Designing a nanobody against a Streptomyces TetR family regulator

The target is a TetR family transcriptional regulator C-terminal domain-containing protein from an unclassified Streptomyces.

Target sequence: MFYGTLDAEAPDPLRLFQLMVDHAEFNVTQPGLAQMYALLAAEACNEEHPAHAYFRDRYDRVVGFIERCLRHGVANGALRQGIDCNAVAREILAVSDGFQLQWGLSGGHWDMPGALRGYLDRLARTLTTDGRGLAVDS

Starting nanobody (VHH), numbered sequentially rather than by an antibody scheme: QVQLQESGGGLVQAGGSLRLSCAASGSIESFVGIGWYRQAPGKQRELVAVIKPSKINYADSVKGRFTISRDNAKNTVYLQMDSLRPEDTAVYYCNAYRFFDQVLDYWGQGTQVTVSS

Every structure here is a computed model, and every binding outcome is a prediction drawn from those models, not a measurement.

1. Swapping in F31->V + K55->N is predicted to leave the nanobody a weaker binder of the target. The replacements shrink an aromatic side chain in CDR1 and remove a positive charge from CDR2. Neither version settles into a reliable pose, so contacts cannot explain the difference. The starting design remains the template, the best design so far, on which each round builds.

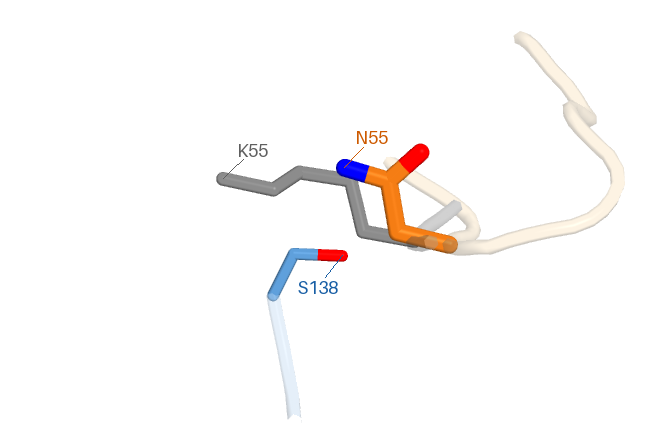
K55->N near target S138, with the old binder laid onto the new pose, the old side chain in gray, the new one in orange and target residues in blue. Dashes in these pictures mark polar contacts in a single prediction; the discussion ignores those that don't recur across predictions.

2. D101->W is likely a setback. A small acid in CDR3 becomes the bulkiest aromatic residue. The binder's placement is still uncertain, so this round cannot tell us whether the lost charge or the added bulk matters. The template is unchanged.

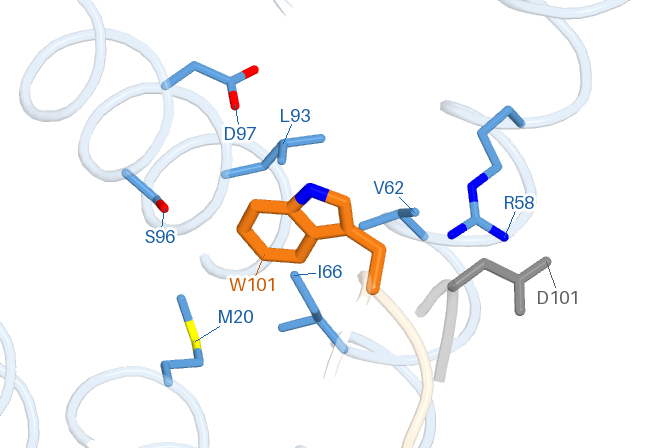
D101->W, shown with target residues including R58, V62, I66 and L93.

3. Once P53->L + F99->L + F100->L is introduced, the predicted interaction with the target weakens. Leucine replaces a rigid proline in CDR2 and two aromatic rings in CDR3. With no trustworthy pose before or after, the cause stays open, and all three are dropped.

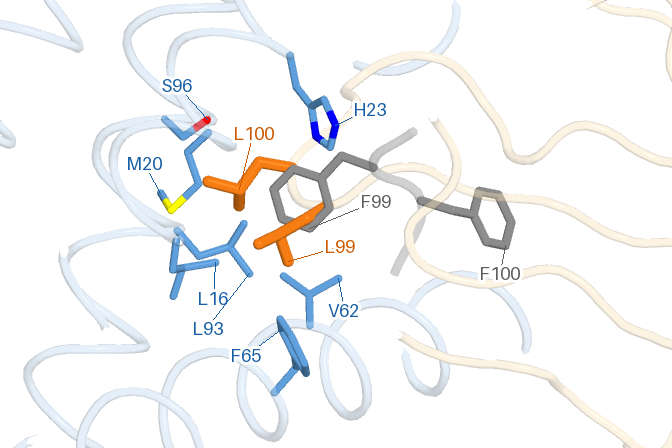
F99->L + F100->L, with target residues including L16, M20, H23 and F65.

4. With F31->Y + K52->R, the binder is expected to bind less tightly. Both replacements are conservative, adding a hydroxyl in CDR1 and keeping a positive charge in CDR2. Again there is no dependable pose to interpret, and we keep the starting design.

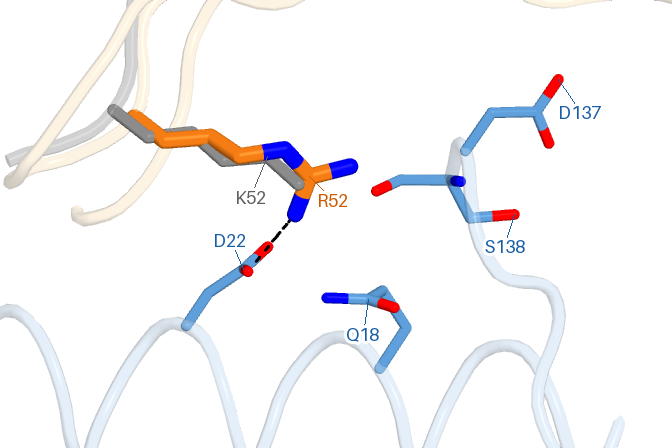
K52->R beside target Q18, D22, D137 and S138.

5. Against the target, the S54->R variant is predicted to perform better than the template. A credible pose now appears, in which this CDR2 arginine lies against target E25 and V28 and forms salt bridges with E25 and D111. A long, positive side chain can reach and pair with acids as serine cannot, which plausibly anchors the loop. This variant becomes the template.

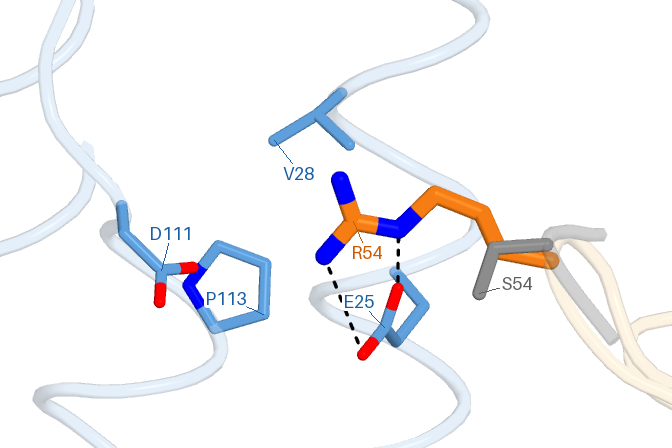
S54->R with target E25, V28, D111 and P113.

6. For D101->Y, the prediction is a regression from the template. Binder D101 rests against target R61 and forms a salt bridge with it; with tyrosine, the pose becomes uncertain. A neutral ring cannot supply that charge pairing, which may explain the loss. Aspartate stays.

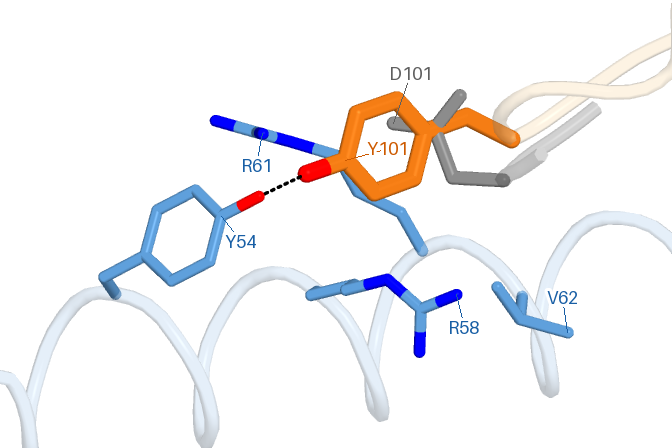
D101->Y with target Y54, R58, R61 and V62.

7. Swapping in R54->N + N57->I should, by prediction, leave a weaker binder. In CDR2, N54 only grazes target E25 and T29, and the salt bridges to E25 and D111 are gone. Position 57 stays marginal, brushing target S138 before and D137 and S138 after. Binder K52 gains a hydrogen bond to the S138 backbone, apparently too little to compensate. Given round 5, losing arginine is the likelier cause. We keep the template.

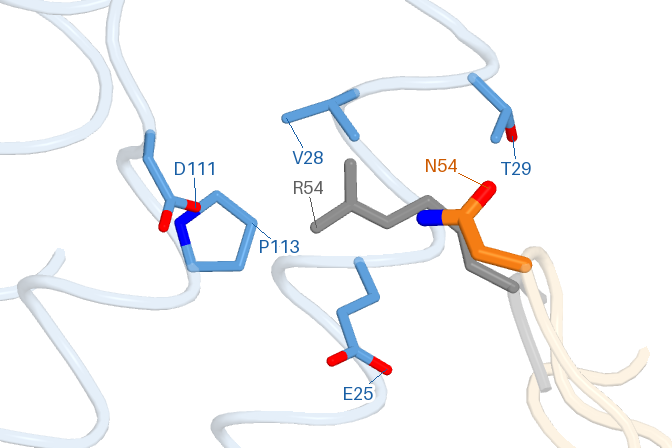
R54->N with target E25, V28, T29, D111 and P113.

8. D101->L + Y106->T, both in CDR3, is likely a large setback. Leucine cannot make the salt bridge to target R61, while Y106 has only a glancing contact with target T5 to lose. The variant has no reliable pose and is discarded. We cannot apportion the damage, but it fits the earlier losses with hydrophobic residues at 101.

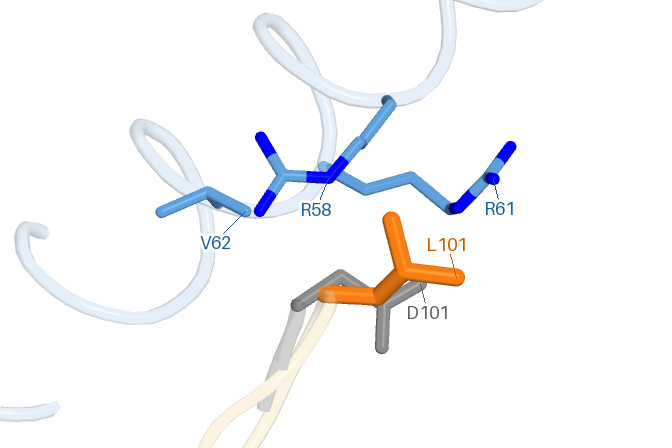
D101->L with target R58, R61 and V62.

9. Once Y97->F + F99->W + V103->I is introduced, the modelled interaction persists about unaltered. All three lie in CDR3. F97 still packs against target L19 but lacks tyrosine's hydrogen bond to D22. W99 covers the same target L16, M20, H23 and F65 as before, losing a backbone hydrogen bond to H23. I103, like valine, meets target L19 and F65. Extra hydrophobic bulk may offset the lost bonds. The template stays.

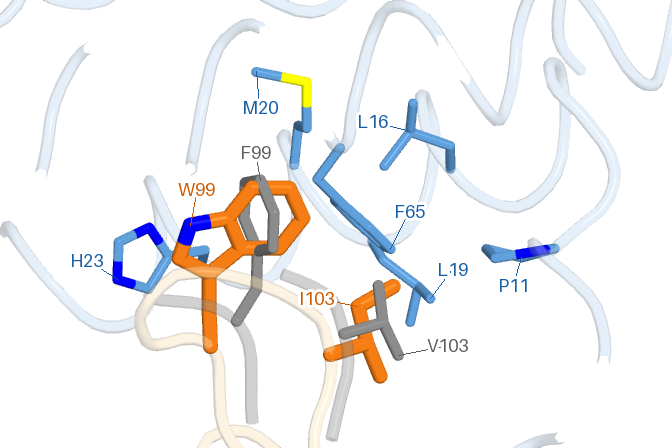
F99->W + V103->I, with target residues including L16, L19, M20, H23 and F65.

10. With V32->H + N57->T + Y97->L, the binder is expected to bind far less tightly. In the template, V32 of CDR1 sits against target D22, H23 and F26, Y97 contacts L19 and D22, and N57 just reaches S138. The variant cannot be placed with confidence. A larger polar residue at 32 or the missing ring at 97 could be responsible. Nothing carries forward.

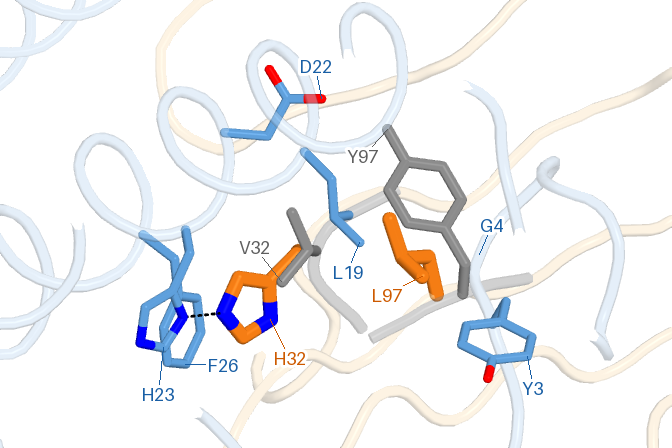
V32->H + Y97->L, with target residues including L19, D22, H23 and F26.

11. The Y97->F + F99->W + L104->G variant is predicted to outperform the template, and the pose shifts. F97 keeps target L19 without the D22 hydrogen bond. W99 keeps target M20 and H23 but trades L16 and F65 for V62 and I66. Position 104 gives up target L6 and merely skims F65. Binder Y37 and N95 gain hydrogen bonds to target R15, and binder D105 meets P11, while binder D101 loses R61 and Q102 loses F65. Round 9 shares the two aromatic replacements without a gain, suggesting that flexible glycine lets CDR3 reseat, though position 103 also differs. This is the new template.

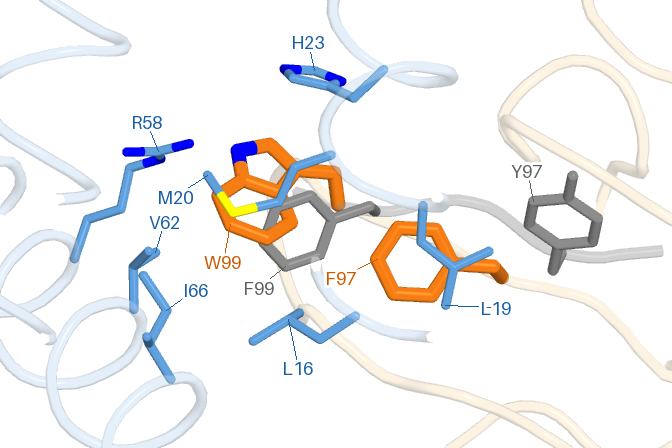
F99->W + Y97->F, with target residues including L19, M20, H23, V62 and I66.

12. For S30->R + V103->I, the prediction is an improvement on the template. Position 30 in CDR1 makes no lasting target contact either way. Isoleucine at 103 keeps valine's contact with target F65 and adds V62, and binder Q109 picks up target Y3. Better filling of a hydrophobic patch is a reasonable explanation, although the replacements are not tested separately. Both carry forward.

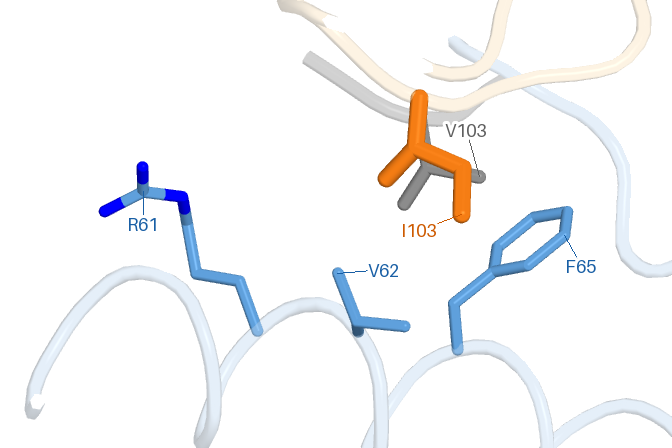
V103->I with target R61, V62 and F65.

13. Swapping in F31->M + Y106->F is predicted to leave an about equally good binder. Either residue at 31 only brushes target F26. Y106 leans on target A8, whereas F106 has no consistent partner. Both positions appear peripheral enough to tolerate these changes, and the template stands.

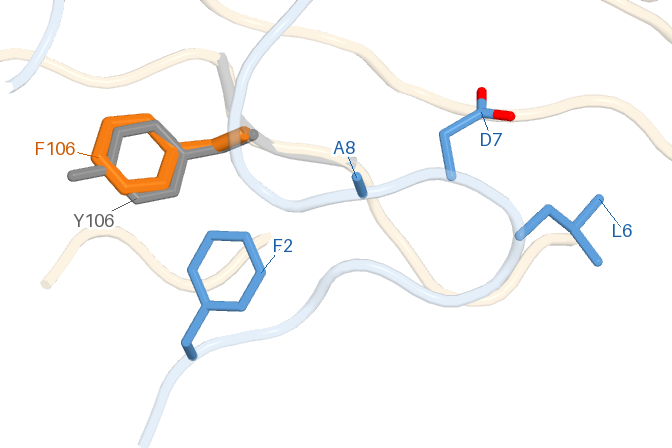
Y106->F with target F2, L6, D7 and A8.

14. N95->Y + F97->Y is likely a major setback. In CDR3, N95 hydrogen-bonds to target R15, but Y95 makes only faint contact with R15 and L19. Y97 keeps target L19, loses F65 and regains the D22 hydrogen bond. The pose shifts: binder Y37 loses its bond to R15, R54 trades packing against target V28 and T29 for E25, and W99 gains target L16 and F65. Since earlier templates carry Y97, the bulk at 95 is the stronger suspect, disrupting the bonds around R15. Both are dropped.

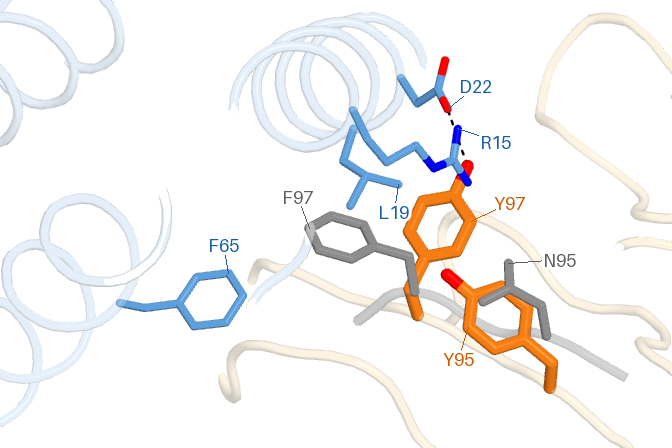
F97->Y + N95->Y with target R15, L19, D22 and F65.

15. Once I103->N is introduced, the predicted interaction weakens sharply. Asparagine still meets target F65 but loses V62. Its polar amide probably pays a price for leaving water to sit on a hydrophobic surface. This lone replacement shows how sensitive position 103 is, and isoleucine stays.

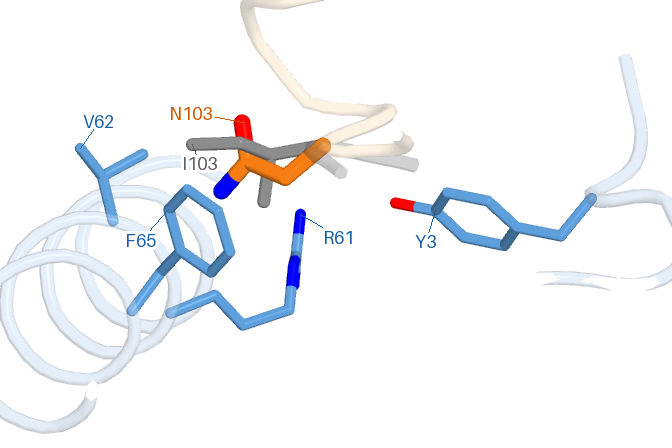
I103->N with target Y3, R61, V62 and F65.

16. With N95->Y + F97->I + D105->E, the binder is expected to bind much less tightly, and no reliable pose remains. In the template, N95 bonds to target R15 and F97 packs against L19 and F65. D105 forms a salt bridge with target R15, lies against P11 and L19, and shares a backbone hydrogen bond with E9. Glutamate keeps the charge but lengthens the reach. Any of the three could be at fault, though N95->Y also features in the loss in round 14. The template is retained.

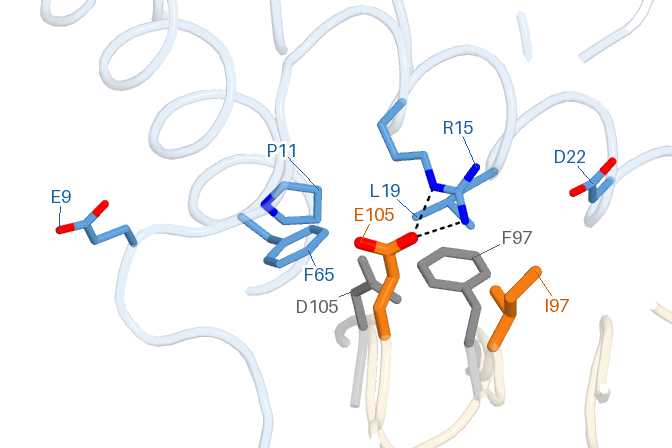
D105->E + F97->I, with target residues including E9, P11, R15, L19 and F65.

17. Against the target, the G33->L variant is predicted to do better than the template. Glycine at this CDR1 position makes no steady contact, whereas leucine packs against target L19 and D22. It seems to fill unused space, outweighing the loss of binder R54's contact with target V28 and Q109's with Y3. It becomes the template.

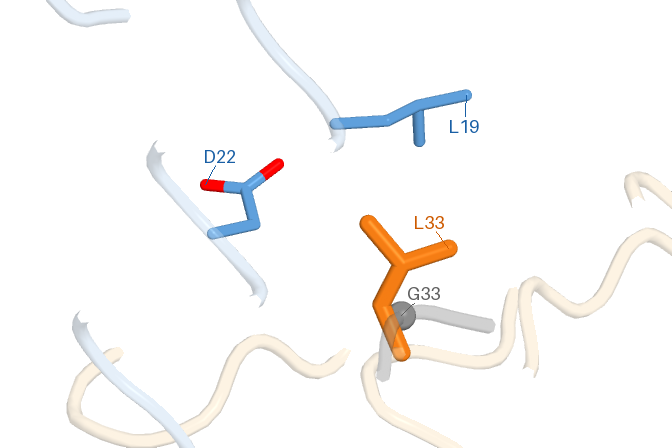
G33->L with target L19 and D22.

18. For R98->V + F100->S, the prediction is an improvement on the template. Position 98 in CDR3 has no persistent target contact before or after. F100 packs against target H23, L33, A34 and Y37 and makes a backbone hydrogen bond to R58; serine only grazes R58. Binder V32 also loses target F26. However, binder D101 regains its salt bridge to target R61 and now packs against and hydrogen-bonds to Y54. The smaller neighbour may let D101 settle, though neither replacement is isolated. Both are kept.

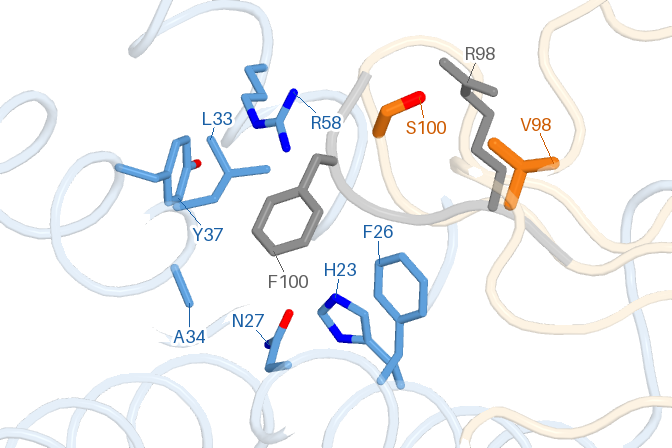
F100->S + R98->V, with target residues including H23, L33, A34, Y37 and R58.

The best design carries S30->R + G33->L + S54->R + Y97->F + R98->V + F99->W + F100->S + V103->I + L104->G. It has a confidently modelled interface and is predicted to bind far better than the start.

Final sequence: QVQLQESGGGLVQAGGSLRLSCAASGSIERFVLIGWYRQAPGKQRELVAVIKPRKINYADSVKGRFTISRDNAKNTVYLQMDSLRPEDTAVYYCNAFVWSDQIGDYWGQGTQVTVSS

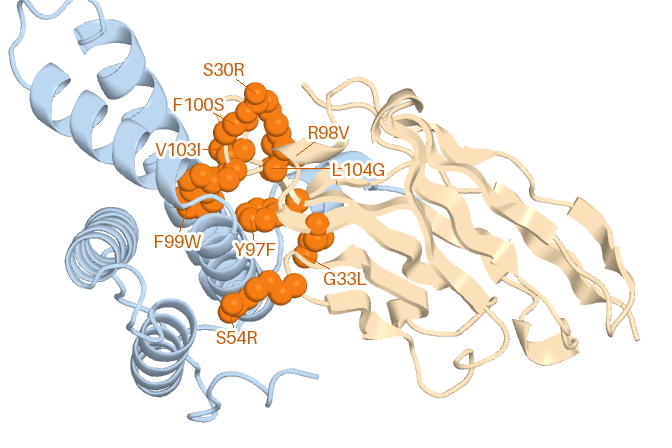
The whole final complex, with the target in pale blue, the binder in pale orange and side chains that differ from the start as orange spheres.

What does this target want? The predictions favor a hydrophobic centre laid across its helices. Binder F97 covers target L19 and F65, W99 meets M20, H23 and V62, and I103 fits against V62 and F65. From CDR1, L33 adds packing on target L19 and D22, and V32 on D22 and H23. Aromatic rings suit 97 and 99, and aliphatic side chains suit 32, 33 and 103.

Around that centre, the models favor complementary charges. CDR2 offers positive residues: R54 to target E25, K52 to D22 and K55 to D137. CDR3 offers acids: D101 to target R58 and R61, and D105 to R15, which also receives hydrogen bonds from binder Y37 and N95 and packing from W107. Small residues at 100 and 104 may help the loop settle, although both arrive alongside other replacements.

The predictions argue against a polar residue at 103 and large hydrophobic residues at 101. With less certainty, because these changes come in combinations, they also argue against losing arginine at 54, adding bulk at 95 or removing the ring at 97.